Designing a minibinder against a bacterial HotDog ACOT-type domain-containing protein

The binder covers an exposed strand edge of this bacterial HotDog ACOT-type domain-containing protein, along with a neighboring helix and nearby loops. It is a 65-residue minibinder that lays its third strand along the target's edge and its helix over the adjoining surface. All structures and binding effects described here are inferred by computation, not observed in experiments.

Target sequence: MAKKELVIKVVAMPRDINPDGDMFGGWILSQMDLAAYLHVRKHTRARVVTVAIDNIVFHHPVFIGDCLICYAITEKIGRTSITVKIDVIVERKEGHAQQQVTEGRFTFVAIGEDKKPVPLING

Starting binder sequence: MSSDREMKLRLEDEDGNEAEITLRLLEDGEIYIRLESEDPDLMKEAMGYVDVAYELFLKRLAESQ

The two are predicted to dock like this:
């Protein structure tokens, strides 16, 4: 049904580092949300907002200079909602090794001018 | 929830909108995270709290044993 799409490729920069070390959780989530949004916008013209982020697991740290790559795949399309799985791969600065570091599922809802749910496709 | 292996954090704005972060220790030792909100601004705010919530959860897990 769905083909995995490469959506974002970005280098981890110093301002993205958690002062306590390798904790990039919030930044990584924001990149994943953007990737999911860009993926969803290719399939609907409706205004969409993220209402749930689920099954997030951080497997490995992300370091300065790593290239963060987000792949998106649509998992479910409902009447007013769409769920996208995001896989986060890093390409390590050294040796070009690729490693899955995070995954998560983002659910968007199409909304109208009153911010209430509307159909994804009648919009 | 009353489980030692789960923590929920709620955010609320002045208008009564809510967001919730759930962290749960899975049987394989990994930590599951869920964020939920019908308000887009609170969802973005919740994403910003994930690192702090994660550290707090790890600390409570270590102290509860």
């Amino acid at each position: 049904m769905a083909k995995k799409e490469l959506v974002i490729k970005v280098v981890a920069m110093p301002r993205d580092i958690n002062p306590d070390g390798d904790m990039f959780g919030g930044w990584i989530l924001s990149q994943m949300d953007l990737a999911a949004y860009l993926h969803v916008r290719k399939h609907t013209r409706a205004r969409v907002v993220t209402v749930a982020i689920d099954n997030i697991v951080f497997h490995h740290p992300v370091f300065i200079g790593d290239c963060l790559i987000c792949y998106a795949i649509t998992e479910k399309i409902g009447r007013t909602s769409i769920t996208v799985k995001i896989d986060v791969i890093v390409e390590r600065k050294e040796g070009h090794a690729q490693q899955q570091v995070t995954e998560g599922r983002f659910t968007f809802v199409a909304i109208g001018e009153d911010k209430k749910p509307v159909p994804l496709i009648n919009g | 929830m009353s489980s030692d292996r789960e923590m929920k954090l709620r955010l609320e704005d002045e208008d009564g909108n809510e967001a919730e972060i759930t962290l749960r220790l899975l049987e394989d030792g990994e930590i599951y995270i869920r964020l939920e909100s019908e308000d887009p601004d609170l969802m973005k705010e919740a994403m910003g709290y994930v690192d702090v919530a994660y550290e707090l959860f790890l600390k409570r897990l270590a102290e509860s044993q």

At the outset, binder Ile33, Leu35 and Ser37 form backbone hydrogen bonds with target Ile56, Ile53 and Val51, respectively. The binder's helix reaches from target Val49 across Ile53 and Leu29 to Gly25 and Gly26. Each trial mutates the binder and is compared with the best design so far, which is the starting design until another replaces it.

The first trial combines Y54K and F57L in the binder's helix. Tyr54 rests against target Met23, while Phe57 has no stable contact with the target. The pair is expected to hurt binding badly and is dropped. Neither new residue holds a target contact, and binder Tyr32 stops packing against target Asp54. Losing the ring beside Met23 may matter, but the mutations are not tested separately.

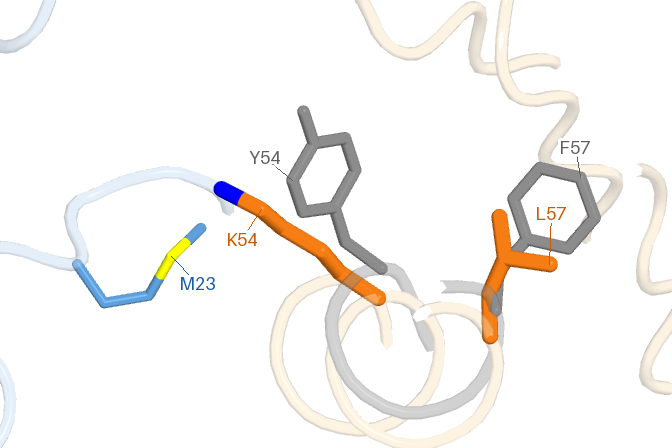
Y54K and F57L are shown with target Met23, with old side chains in gray, new ones in orange and target residues in blue. Only one of the repeated predictions is pictured each time, with dashes for its possible hydrogen bonds; the text counts only contacts that most of the models share.

Next come E30Y and L35I on the binder's strand. Glu30 touches target Val57 and hydrogen-bonds to His59, and Leu35 lies against target Ile53. Together they are expected to hurt, so neither is kept. Tyr30 touches both former partners without the hydrogen bond, while Ile35 preserves leucine's contacts. The missing bond to His59 is a plausible cost, though isoleucine's different shape could also contribute.

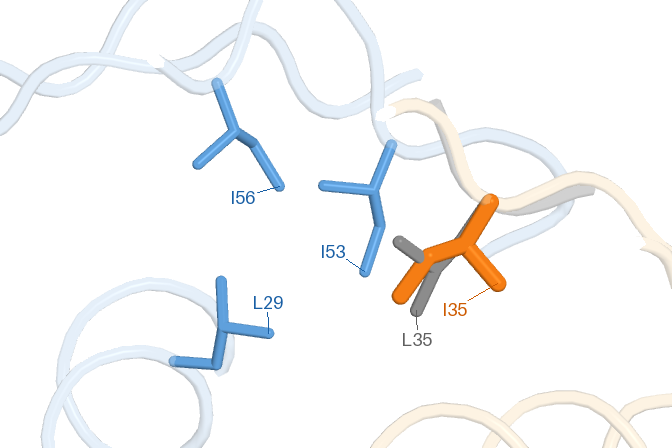
L35I is shown with target Leu29, Ile53 and Ile56.

L35Y and E36R change the leucine beside target Ile53 and a glutamate that only grazes target Val51 and Ala52. This trial is expected to hurt and is discarded. Tyr35 extends to target Leu29 and Ile56, and Arg36 meets Ala52 and forms a salt bridge with target Asp54, from which binder Tyr32 disengages. Despite the added contacts, tyrosine's hydroxyl may be poorly suited to such nonpolar surroundings.

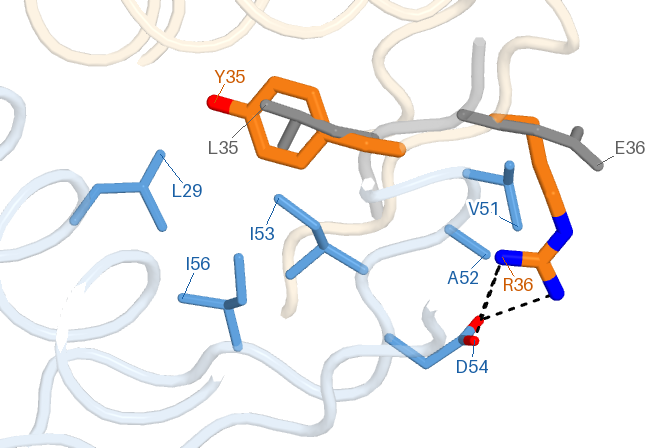
L35Y and E36R are shown with target Leu29, Ala52, Ile53 and Asp54.

In the helix, P40L replaces a proline touching target Val49, and M47F replaces a methionine touching target Asp33 and Ile53. The combination is expected to hurt severely and is rejected. The variant cannot be placed reliably on the target. A rigid ring may crowd the interface, or the helix may need its proline.

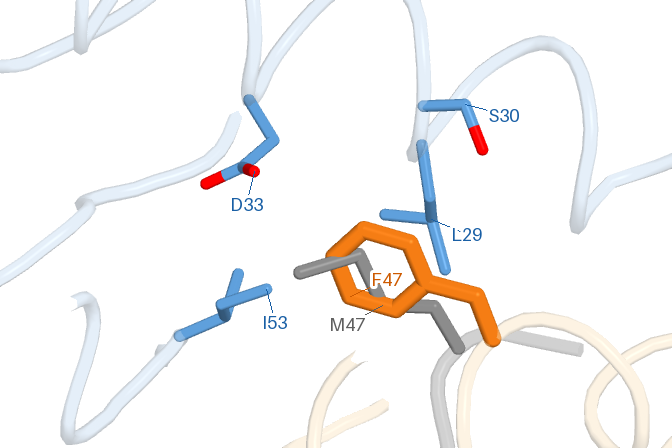
M47F is shown with target Leu29, Ser30, Asp33 and Ile53.

R34H and E38F alter the binder's strand and the following loop. Arg34 forms a salt bridge with target Asp54, and Glu38 brushes target Val51. The two are expected to hurt and go no further. His34 hydrogen-bonds to Asp54, and Phe38 settles against Val51. Histidine is usually uncharged, so it is probably a poorer partner for the aspartate.

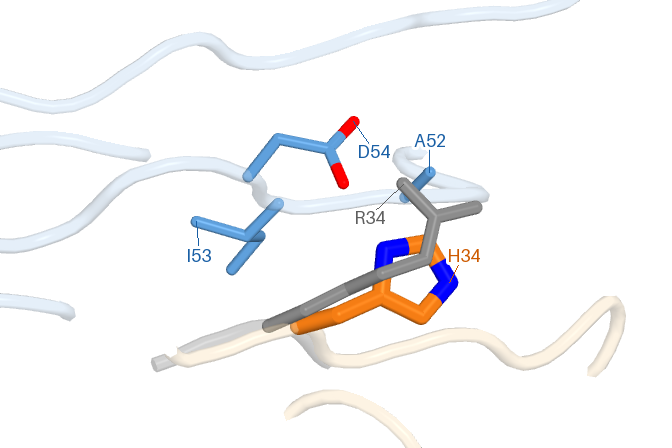
R34H is shown with target Ala52, Ile53 and Asp54.

R34V changes only the arginine paired with target Asp54. It is expected to hurt, and Arg34 stays. Valine still touches Asp54 but cannot form a salt bridge, and binder Tyr32 loses its hold on that aspartate too. Together with the histidine variant, this suggests that the position benefits from a positive charge.

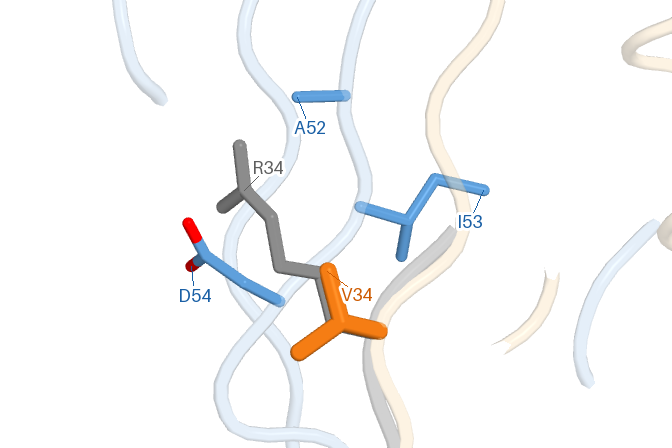
R34V is shown with target Ala52, Ile53 and Asp54.

L35D puts an acid in place of the leucine that meets target Ile53. The mutation is expected to hurt greatly and is set aside. No dependable bound arrangement emerges, probably because burying a carboxylate among nonpolar side chains strips away its water without supplying a partner.

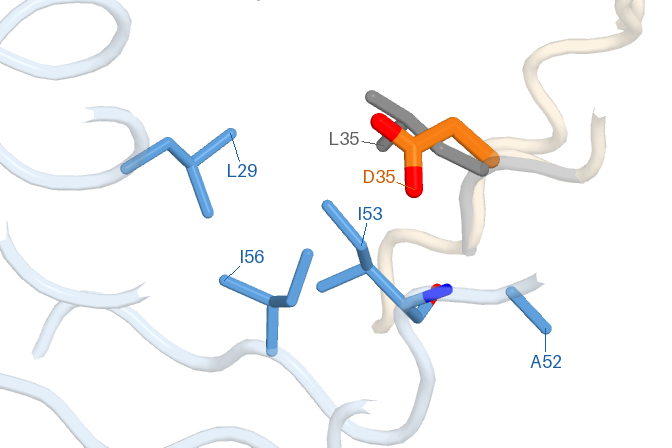
L35D, laid onto the earlier design's pose, is shown with target Leu29, Ala52, Ile53 and Ile56.

V50F and D51F introduce rings into the binder's helix. Val50 touches target Leu29, while Asp51 lies beside target Met23 and hydrogen-bonds to the backbone of Gly25 and Gly26. The pair is expected to hurt and is not retained. Phe50 adds target Phe58 to its contacts and Phe51 meets target Asp22 and Gly25, but the glycine hydrogen bonds vanish, as does the backbone bond between binder Ile33 and target Ile56. The added bulk may disturb the strand pairing.

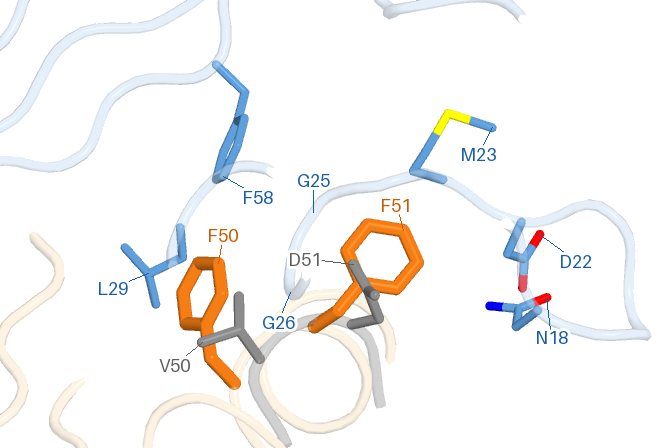
D51F and V50F are shown with target Asp22, Gly25, Gly26, Leu29 and Phe58.

Y32R replaces a strand tyrosine that hydrogen-bonds to target Asp54 and touches Asn55. This mutation is expected to help, giving a new best design so far. Arg32 lies along target Asn55 and Val57, and binder Val50 gains contact with target Phe58. No new salt bridge appears, so the benefit may come from the long, flexible side chain fitting the strand better. Tyrosine's contacts with Asp54 seem dispensable.

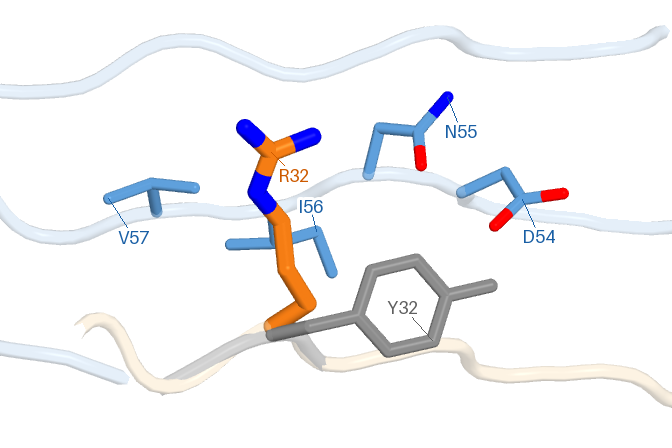
Y32R is shown with target Asp54, Asn55, Ile56 and Val57.

With Arg32 in place, E36W and D39W change a glutamate skimming target Val51 and Ala52 and a loop aspartate with no lasting target contact. They are expected to hurt, and both are dropped. Trp36 remains just as peripheral, Trp39 reaches target Lys115, and binder Val50 loses target Phe58. The large rings apparently find little surface to bury.

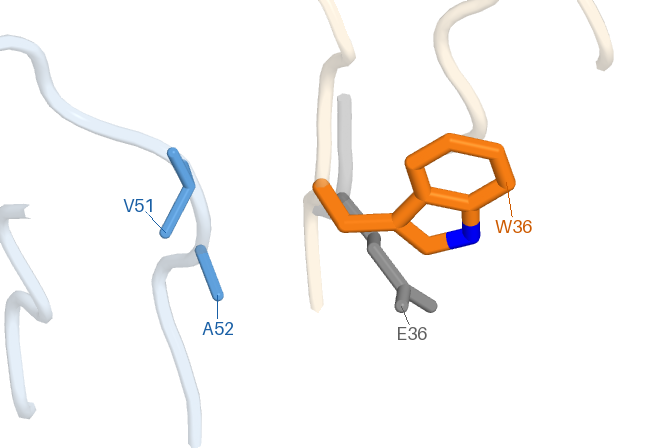
E36W is shown with target Val51 and Ala52.

R32L and R34P replace the arginine along target Asn55 and Val57 and the one paired with target Asp54. A large loss follows in the prediction: the pair is expected to hurt badly and is discarded. The complex has no trustworthy arrangement. Proline is the likelier cause, since it removes the charge and fits poorly within a strand, but the leucine is not tested alone.

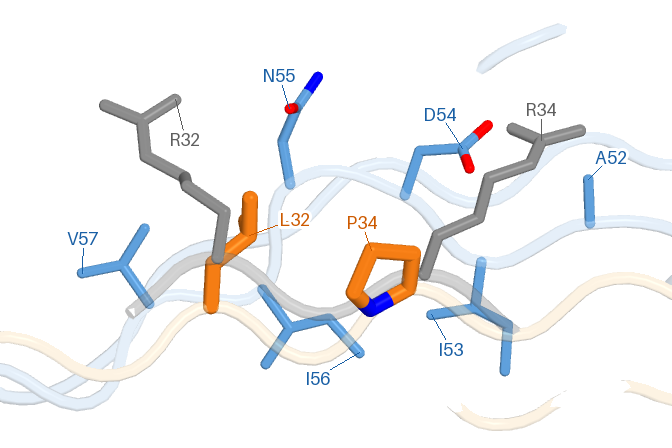
R32L and R34P are shown with target Asp54, Asn55 and Val57.

I33T and L35F vary the strand's nonpolar face, where Ile33 touches target Ile56 and Phe58 and Leu35 touches target Ile53. Little net change is expected, and the best design so far stands. Thr33 loses Phe58, Phe35 gains target Leu29, and both keep their backbone bonds. A gain may offset a loss; at least beside Thr33, position 35 accommodates a nonpolar ring.

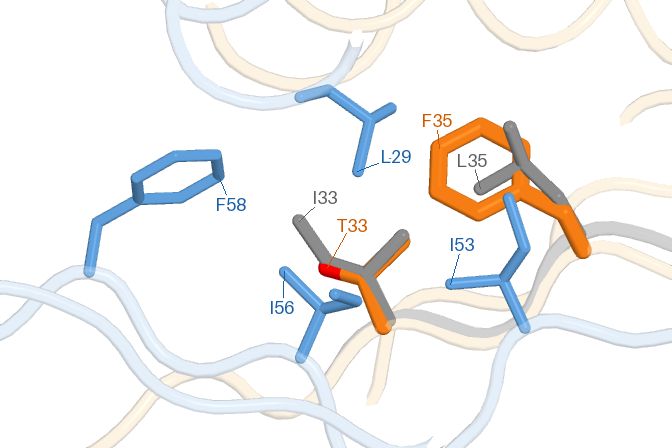
I33T and L35F are shown with target Leu29, Ile53, Ile56 and Phe58.

E38R and F57A change the loop glutamate at the fringe of target Val51 and the helix phenylalanine that holds no target contact. Jointly they are expected to help, and both are carried forward. Neither new side chain engages the target steadily, and binder Ile33 stops packing against target Ile56. The contacts do not explain the gain or show which mutation supplies it.

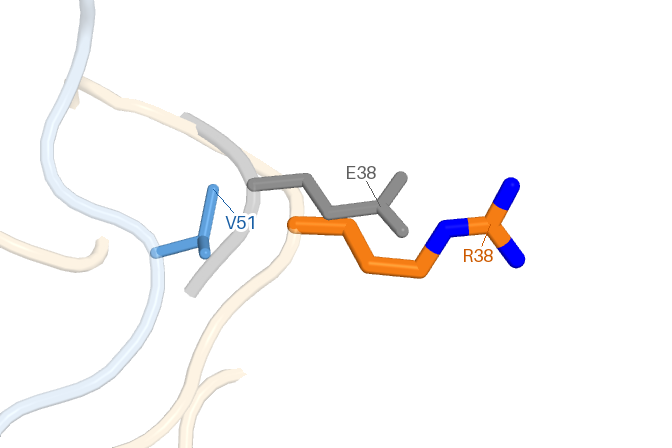
E38R is shown with target Val51.

E36P alters the strand glutamate that lightly contacts target Val51 and Ala52. It is expected to hurt severely, so Glu36 remains. The prediction no longer settles on a credible complex. Proline lacks an amide hydrogen and restricts the backbone, so it probably distorts the strand between binder Leu35 and Ser37, both of which pair with the target.

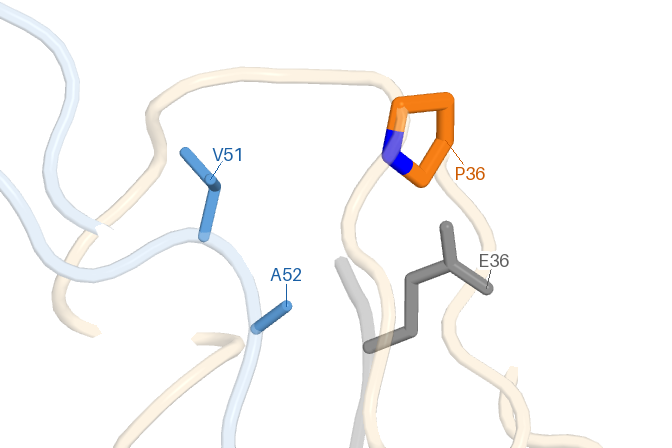
E36P, laid onto the earlier design's pose, is shown with target Val51 and Ala52.

K44R exchanges one basic helix residue for another. Lys44 forms a salt bridge with target Asp33 in the starting design but has no persistent target contact by this stage. The swap is expected to make little difference and is not adopted. Arginine also stays clear of the target, which is consistent with that outcome.

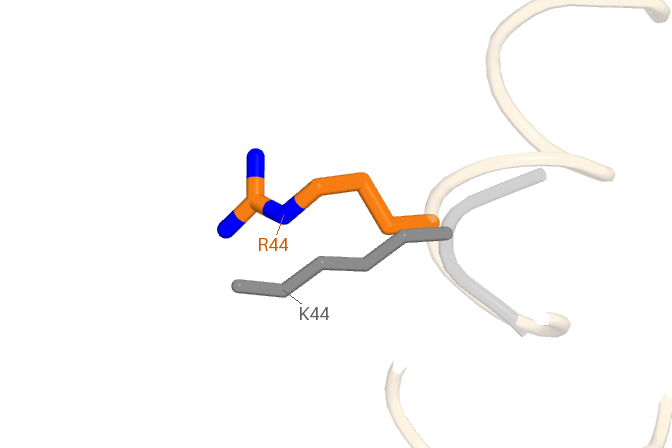
K44R is shown with no target residue close enough to be drawn.

M47I and G48A change adjacent helix residues: Met47 touches target Asp33 and Ile53, while Gly48 has no regular target contact. The pair is expected to help and joins the best design so far. Ile47 sits against target Leu29 and Ile53, trading a charged neighbor for a nonpolar one, and binder Ile33 again packs against target Ile56. Ala48 stays off the target but may stabilize the helix, so either mutation could contribute.

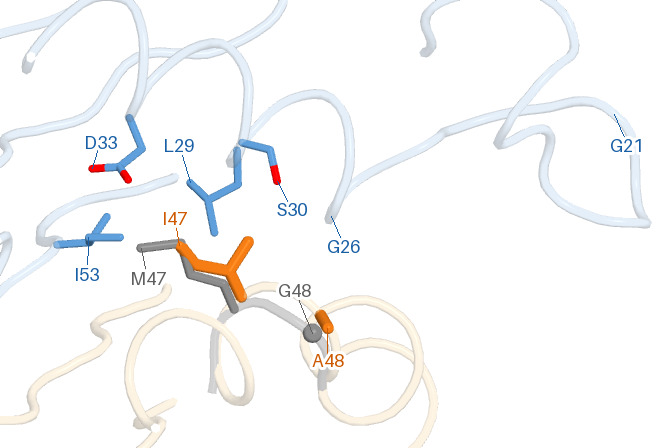
M47I and G48A are shown with target Leu29, Asp33 and Ile53.

D51Q replaces the aspartate that hydrogen-bonds to the backbone of target Gly25 and Gly26. It is expected to hurt, and Asp51 is retained. Gln51 touches target Phe24 and keeps the bond to Gly25 but loses the one to Gly26. A short, negatively charged side chain probably suits these backbone amides better than glutamine or the earlier phenylalanine.

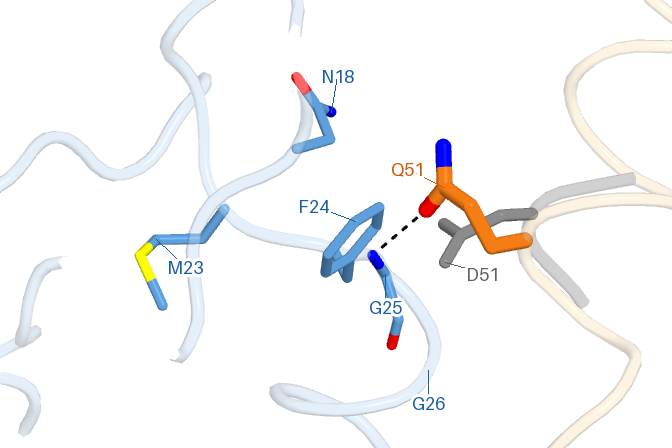
D51Q is shown with target Phe24, Gly25 and Gly26.

The best design overall carries Y32R, E38R, M47I, G48A and F57A. It is predicted to be a large improvement on the start, with a confidently modelled interface.

Final binder sequence: MSSDREMKLRLEDEDGNEAEITLRLLEDGEIRIRLESRDPDLMKEAIAYVDVAYELALKRLAESQ

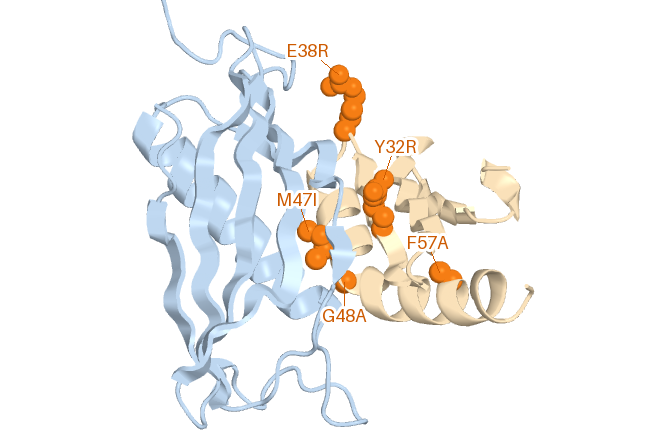
The final complex is shown with the target in pale blue, the binder in pale orange and side chains that differ from the start as orange spheres.

For this target, the predictions favor an unbroken binder strand whose positions 33, 35 and 37 pair with the backbone of target Val51, Ile53, Asn55 and Ile56. On one face, they favor arginine at binder position 32 along target Asn55 and Val57, and at 34 opposite target Asp54. The best design also keeps Glu30 bonded to target His59.

On the other face, the modelled interface relies on nonpolar side chains at binder positions 33, 35, 43, 47 and 50, covering target Leu29, Ile53, Ile56 and Phe58, with Pro40 against target Val49. Aspartate is favored at binder position 51, beside the backbone of target Gly25 and Gly26. The predictions argue against proline in the pairing strand, an acid at position 35, and adding large rings merely to gain contacts.